The antibody Fv examined here covered a largely helical patch, together with the adjoining loops, on a LacI-family transcriptional regulator from Actinomycetes. The target sequence may represent a single domain of that protein. All structures and all changes in binding were computed, and none was confirmed by experiment.

Target sequence: MDAIFAASDLMAVGVLRALSRAGRRVPDDVAVIGFDDLPVGQHTDPPLTTVRQPVEEMGARMTRELIGLIVGGPVAPRRIVLDTELVLRASA

Starting design: VH: QVQLVQSGAEVKKPGASVKVSCKVSGYDFTRGEKHWVRQAPGKGLEWMGGFMPFLRKPIYAQKFQGRVTMTEDTSTDTAYMELSSLRSEDTAVYYCATSVYGEDTGRLENPWGQGTLVTVSS VL: QSVVTQPPSVSAAPGQKVTISCSGSSSKFEDLAVSWYQQLPGTAPKLLIYDNDQRPSGIPDRFSGSKSGTSATLGITGLQTGDEADYYCGTEDFSTGTMVFGGGTKLTVL

Numbering runs sequentially along each chain, without an antibody numbering scheme. Residues labelled heavy-chain or light-chain belong to the antibody, and all others to the target. In the starting model, heavy-chain Glu33 and light-chain Glu92 formed salt bridges with Arg17 and Arg21 on a target helix, while CDR-H2 reached the loop around Asp45. Each variant was made from, and compared with, the best design so far, called the incumbent.

## Variant 1

Applied to the starting design, heavy-chain Arg31→Thr and Leu108→Tyr with light-chain Gly97→Glu were predicted to disfavor binding. In CDR-H1, heavy-chain Arg31 had hydrogen-bonded to Ser20 and Arg21 and lain against Gly23. Threonine may have been too short to replace it, but the variant could not be placed reliably, so its contacts were unknown.

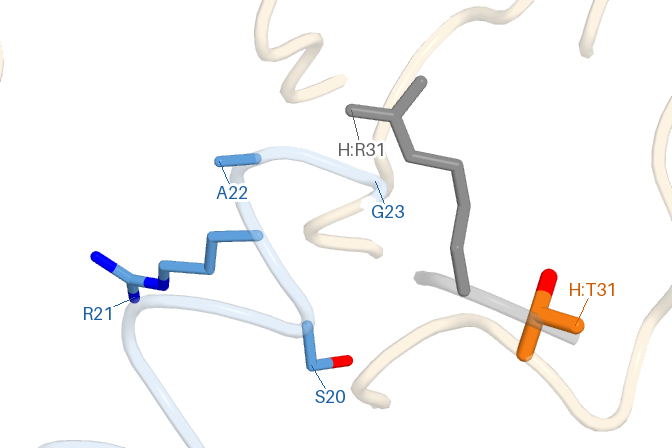
Heavy-chain Arg31→Thr near target Ser20, Arg21 and Gly23, with the old side chain gray, the new one orange and target residues blue. Dashes in these pictures mark polar contacts in a single prediction; the text counts only contacts that most of the models share.

## Variant 2

Heavy-chain Arg31→Lys and Leu55→Val with light-chain Phe94→Trp seemed, in the prediction, inconsequential for binding. The larger tryptophan extended the contact with Gly14 and Arg17 to Ala18 and Arg21, and heavy-chain Gly32 gained hydrogen bonds to Ser20. However, the lysine and tryptophan lacked their predecessors' hydrogen bonds, and valine only grazed Thr44. Gains and losses plausibly cancelled, and the starting design was retained.

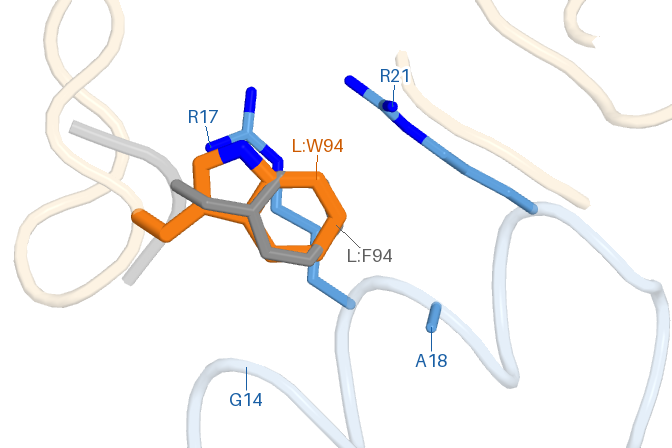
Light-chain Phe94→Trp beside target Gly14, Arg17, Ala18 and Arg21.

## Variant 3

With heavy-chain Glu33→Ile and light-chain Ser95→Glu and Gly97→Ile, predicted binding went down. No dependable complex emerged. Isoleucine could offer neither charge nor hydrogen bonding to the arginines that heavy-chain Glu33 had paired with, and the new CDR-L3 glutamate probably faced the nonpolar Leu10 and Val13.

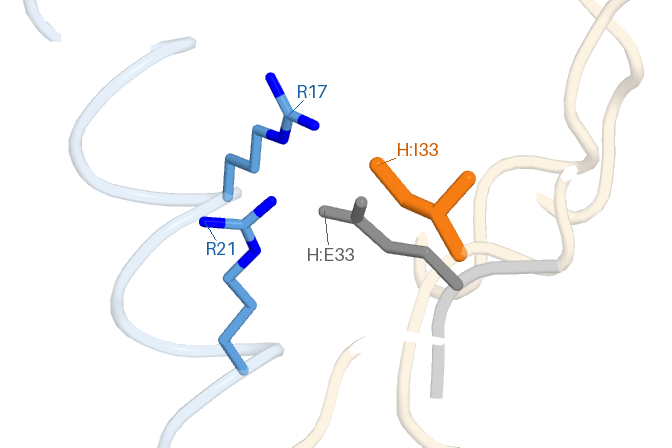
Heavy-chain Glu33→Ile near target Arg17 and Arg21, with the variant laid onto the earlier pose.

## Variant 4

Applied to the incumbent, heavy-chain Val100→Glu and Leu108→Asp with light-chain Gly97→Gln disfavored binding in the calculation. The original residues had lain near Arg21 or Arg17, so acids might have seemed complementary, yet the binding mode became uncertain. Adding negative charge near these arginines was apparently not sufficient.

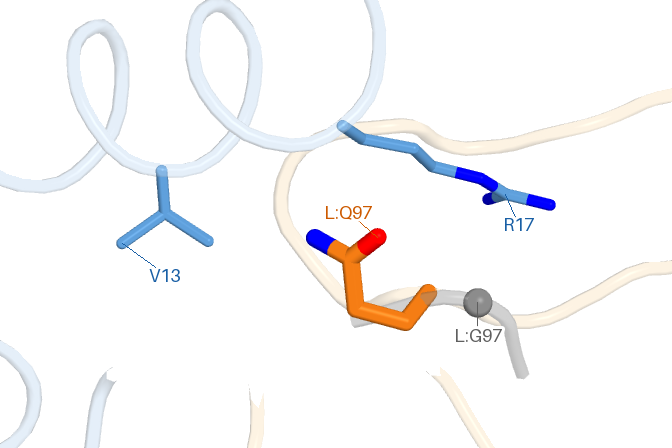
Light-chain Gly97→Gln near target Val13 and Arg17.

## Variant 5

Heavy-chain Phe54→Leu and Leu108→Glu with light-chain Ser95→Tyr appeared unfavorable to modelled binding. Heavy-chain Phe54 had rested on Val13, Leu16 and Arg17 while its backbone bonded to that of Asp45. Leucine may have covered this surface less well than a flat ring, although no trustworthy structure was available to show it.

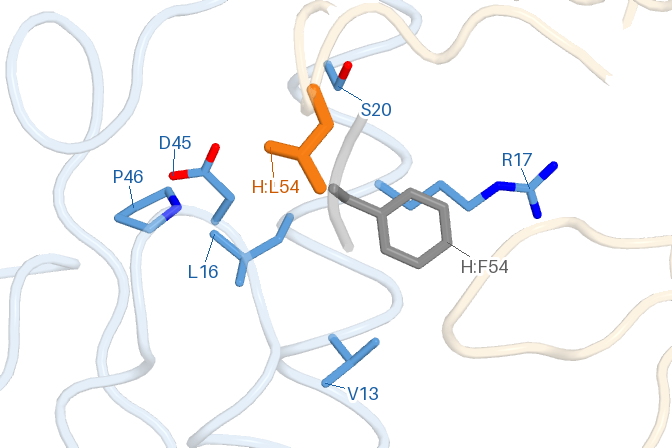
Heavy-chain Phe54→Leu beside target Val13, Leu16, Arg17 and Asp45.

## Variant 6

Predicted binding fell with heavy-chain Ser99→Arg, Tyr101→Ile and Leu108→Val, all in CDR-H3. Heavy-chain Tyr101 had contacted Ala18, Arg21 and Ala22 and shared a backbone hydrogen bond with Arg21. The new arrangement was unresolved, but an arginine introduced beside Arg21 would be expected to repel it.

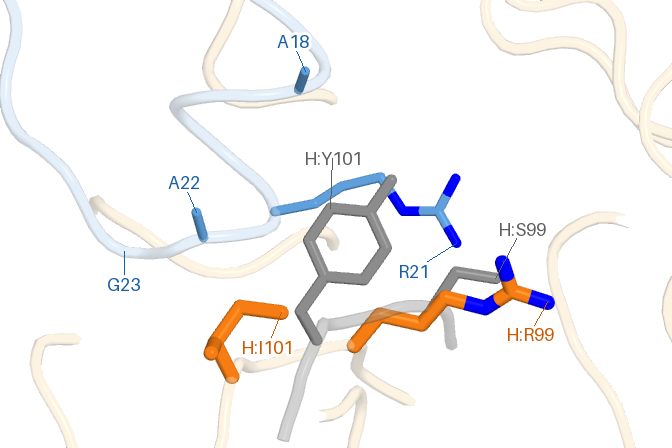
Heavy-chain Tyr101→Ile and Ser99→Arg near target Ala18, Arg21 and Ala22.

## Variant 7

Introduced into the incumbent, heavy-chain Ser99→Gln with light-chain Phe94→Asp and Gly97→Gln was computed to disfavor binding. Light-chain Phe94 had lain over Gly14 and Arg17, where aspartate might have been costly to strip of water. The antibody's position was poorly defined, leaving this a conjecture.

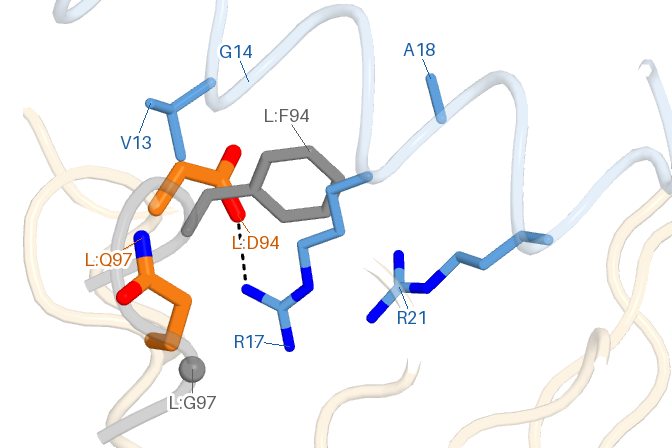
Light-chain Phe94→Asp and Gly97→Gln near target Gly14 and Arg17.

## Variant 8

Heavy-chain Glu33→Trp, Pro53→Lys and Arg56→Met seemed unfavorable to predicted binding. Heavy-chain Arg56 had lain along His43, Asp45 and Pro47, and methionine removed its positive charge. Tryptophan meanwhile put a bulky ring in place of the acid facing Arg17 and Arg21. Either could have mattered, since the modelling settled on no clear complex.

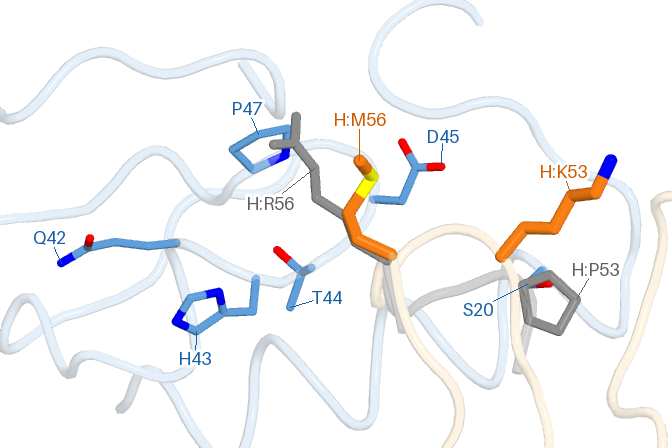
Heavy-chain Arg56→Met and Pro53→Lys near target Ser20, His43 and Asp45, with the variant superposed on the earlier pose.

## Variant 9

With heavy-chain Phe54→Trp and Tyr101→Asp and light-chain Gly97→Gln, computed binding declined, and the interface again could not be defined. Tryptophan may have been too large for the site at Val13 and Leu16, while aspartate gave up nonpolar surface near Ala22. Every replacement of light-chain Gly97 had now accompanied a loss, hinting at little room there. The starting design remained the incumbent.

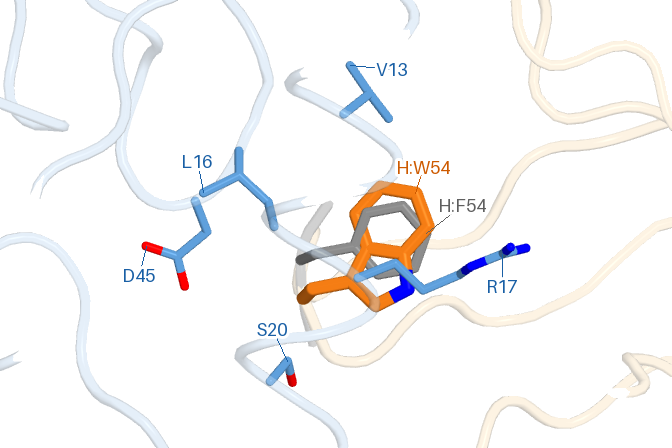
Heavy-chain Phe54→Trp beside target Val13, Leu16 and Arg17.

## Variant 10

Applied to the incumbent, heavy-chain Val100→Phe with light-chain Ser95→Val and Thr96→Trp was predicted to favor binding. In CDR-L3, the serine had only brushed the target and the threonine had made no stable contact. Valine now packed against Val13, and tryptophan against Val13 and Val40, suggesting a benefit from burying this nonpolar patch. The phenylalanine merely skimmed Arg21.

Heavy-chain Arg56 exchanged its His43 contacts for a salt bridge with Asp45, and heavy-chain Glu33 lost its bridge to Arg21. All three substitutions were carried forward.

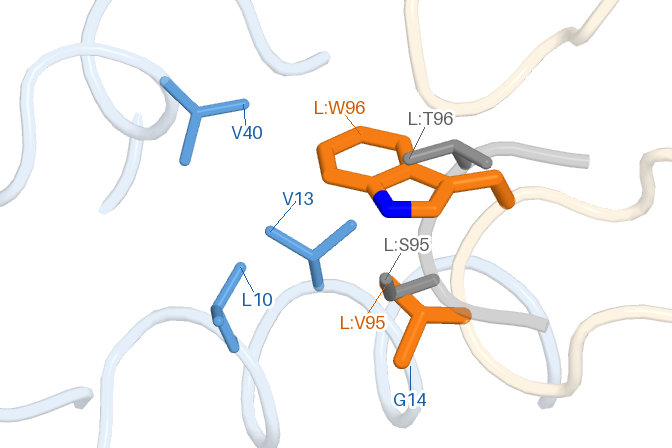
Light-chain Ser95→Val and Thr96→Trp beside target Leu10, Val13 and Val40.

## Variant 11

In the new incumbent, heavy-chain Tyr27→Phe, Arg56→Glu and Lys57→Arg appeared unfavorable to modelled binding. The glutamate still lay against Asp45, but the former salt bridge had become an encounter between like charges, the likeliest cause. The other two positions lost only marginal contacts, and heavy-chain Arg31 lost its hydrogen bond to Ser20. The variant was discarded.

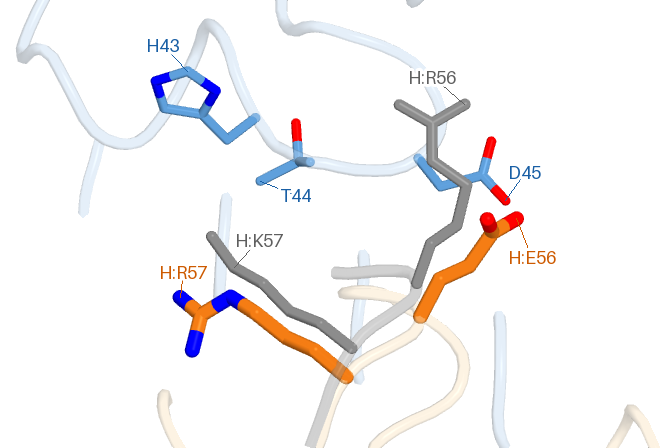
Heavy-chain Arg56→Glu and Lys57→Arg near target His43, Thr44 and Asp45.

## Variant 12

Predicted binding went up with heavy-chain Phe54→Tyr and Tyr101→Met and light-chain Phe94→Ala. Each new residue kept its predecessor's contacts: tyrosine with Val13, Leu16, Arg17 and Asp45, methionine with Arg21 and Ala22, and alanine through its backbone with Arg17. The gain was therefore not explained locally.

Nearby, light-chain Asp93 formed a backbone hydrogen bond to Arg17 and light-chain Trp96 reached Leu10, while heavy-chain Leu55 eased off Thr44. Removing the phenyl ring may have let CDR-L3 settle closer. This variant became the incumbent.

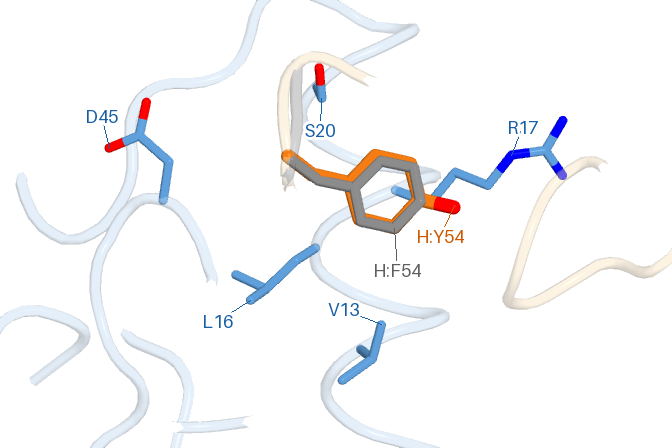
Heavy-chain Phe54→Tyr beside target Val13, Leu16, Arg17 and Asp45.

## Variant 13

Applied to that design, heavy-chain Arg31→Tyr, Ser99→Asp and Leu108→Glu favored binding in the calculation. Tyrosine covered Ser20 as well as Gly23, and aspartate turned the serine's hydrogen bond with Arg21 into a salt bridge. Heavy-chain Gly32 and Gly102 gained backbone hydrogen bonds to Ser20 and Arg21, respectively, although light-chain Ala94 lost its bond to Arg17.

The glutamate made no lasting contact, and its presence here suggested that it had not alone caused the loss in variant 5. The set was retained, probably owing to its closer fit around the end of the helix.

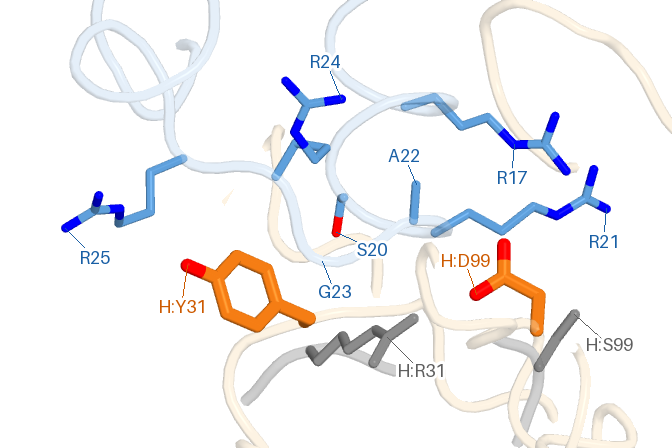
Heavy-chain Arg31→Tyr and Ser99→Asp near target Ser20, Arg21 and Gly23.

## Variant 14

Heavy-chain Met101→Phe and Gly102→Ala with light-chain Val95→Ser seemed strongly unfavorable to predicted binding. Serine traded the valine's packing on Leu10 and Val13 for a hydrogen bond to the Leu10 backbone. Alanine lost the glycine's bond to Arg21, perhaps because it restricted the loop's conformation. New contacts, from phenylalanine to Ala22 and from heavy-chain Glu108 to Arg21, evidently did not compensate, and the incumbent stood.

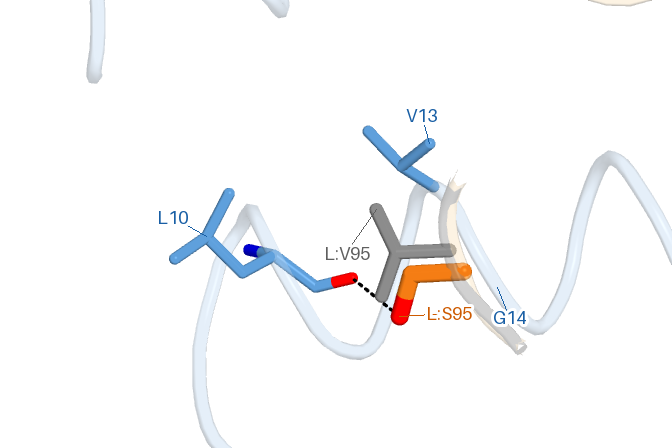
Light-chain Val95→Ser beside target Leu10 and Val13.

## Variant 15

With heavy-chain Leu55→Tyr and Phe100→Tyr and light-chain Val95→Glu, modelled binding dropped. Both tyrosines remained peripheral, like their predecessors. Glutamate only grazed Leu10 and Val13, and light-chain Trp96 shifted from Leu10 to Val13. A charge appeared ill suited to this hydrophobic patch, and the valine was kept.

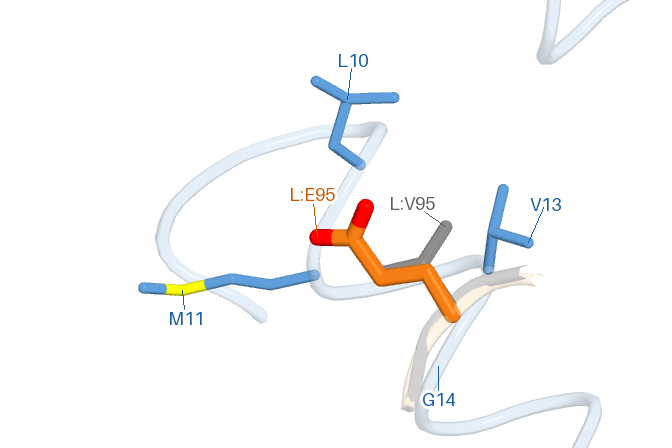
Light-chain Val95→Glu near target Leu10, Val13 and Gly14.

## Variant 16

Placed in the incumbent, heavy-chain Glu33→Gln and Pro53→His were predicted to favor binding. Glutamine gave up the salt bridge with Arg17 and hydrogen-bonded to Ser20, while histidine only brushed Asp45. Heavy-chain Asp99 also lost its bridge to Arg21, so the contacts did not readily explain the gain. A neutral, polar residue may have relieved crowding among the antibody's acids. Both substitutions were carried forward.

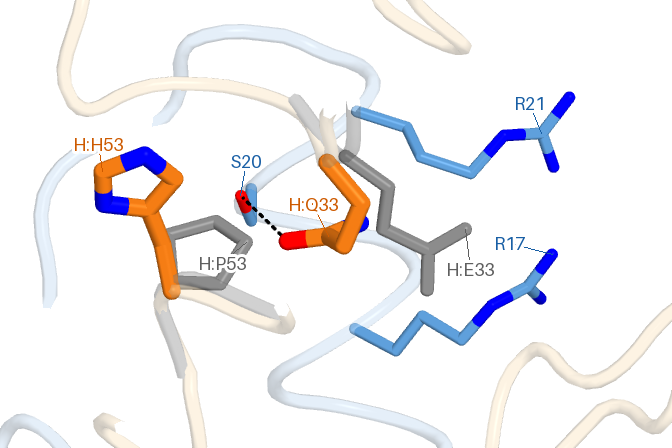
Heavy-chain Glu33→Gln and Pro53→His near target Arg17, Ser20 and Arg21.

## Variant 17

Heavy-chain Tyr31→Lys and Phe100→Val with light-chain Val95→Ser appeared highly unfavorable to computed binding. Lysine forfeited the ring's packing on Ser20 and Gly23, and serine hydrogen-bonded to Leu10 and still touched it but left Val13. Heavy-chain Gly102 and light-chain Asp51 both released Arg21, although heavy-chain Asp99 regained its salt bridge. Several small losses probably added up, and the variant was rejected.

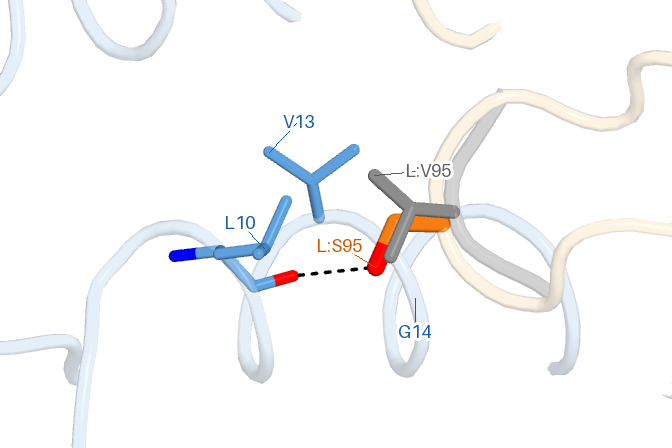
Light-chain Val95→Ser near target Leu10, Val13 and Gly14.

## Variant 18

Predicted binding went down sharply with heavy-chain Phe100→Leu and light-chain Glu92→Gln. Glutamine reduced the salt bridge with Arg17 to a hydrogen bond and packing, and a new bridge from heavy-chain Asp99 did not make up the difference. The phenylalanine had touched the stretch from Ser20 to Gly23 only lightly. Yet, as in variant 17, shrinking it coincided with loss of the bond between heavy-chain Gly102 and Arg21, so the ring may have supported CDR-H3. The incumbent was unchanged.

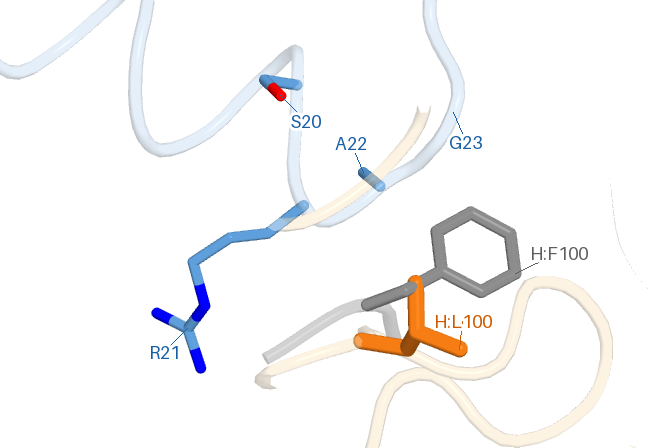
Heavy-chain Phe100→Leu near target Ser20, Arg21, Ala22 and Gly23.

## The resulting design

The best design was variant 16, which also carried the substitutions of variants 10, 12 and 13. It was predicted to bind far better than the starting design, and its interface was modelled with confidence.

Final design: VH: QVQLVQSGAEVKKPGASVKVSCKVSGYDFTYGQKHWVRQAPGKGLEWMGGFMHYLRKPIYAQKFQGRVTMTEDTSTDTAYMELSSLRSEDTAVYYCATDFMGEDTGREENPWGQGTLVTVSS VL: QSVVTQPPSVSAAPGQKVTISCSGSSSKFEDLAVSWYQQLPGTAPKLLIYDNDQRPSGIPDRFSGSKSGTSATLGITGLQTGDEADYYCGTEDAVWGTMVFGGGTKLTVL

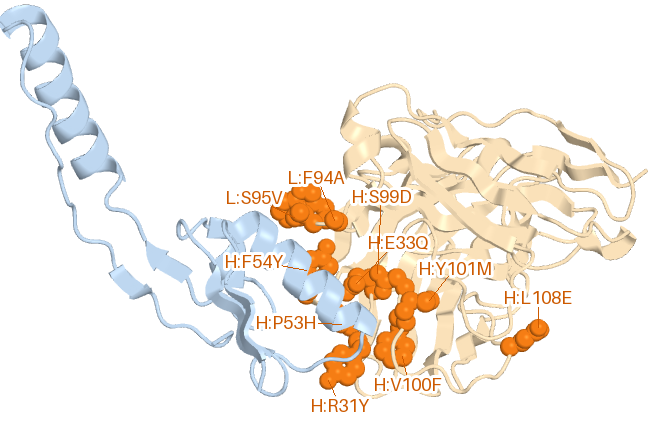
The final complex, with the target pale blue, the antibody pale orange and side chains that differ from the start shown as orange spheres.

Because substitutions were always made together, individual preferences remained inferences. The predictions favored hydrophobic cover for Leu10, Val13 and Val40, supplied by light-chain Val95 and Trp96, and a single aromatic ring at heavy-chain position 54 over Val13, Leu16 and Arg17. They favored selectively placed acids, with light-chain Glu92 opposite Arg17 and light-chain Asp51 and heavy-chain Asp99 near Arg21, and the basic heavy-chain Arg56 beside Asp45. The end of the helix, from Ser20 to Gly23, suited the rings of heavy-chain Tyr31 and Phe100, the neutral amide of heavy-chain Gln33, and backbone hydrogen bonds from heavy-chain Gly32, Met101 and Gly102.

The predictions argued against an acid beside Asp45, a base at heavy-chain position 99, polar residues at light-chain position 95, and neutralizing light-chain Glu92. They also favored keeping the ring at heavy-chain position 100 and the glycines at heavy-chain position 102 and light-chain position 97.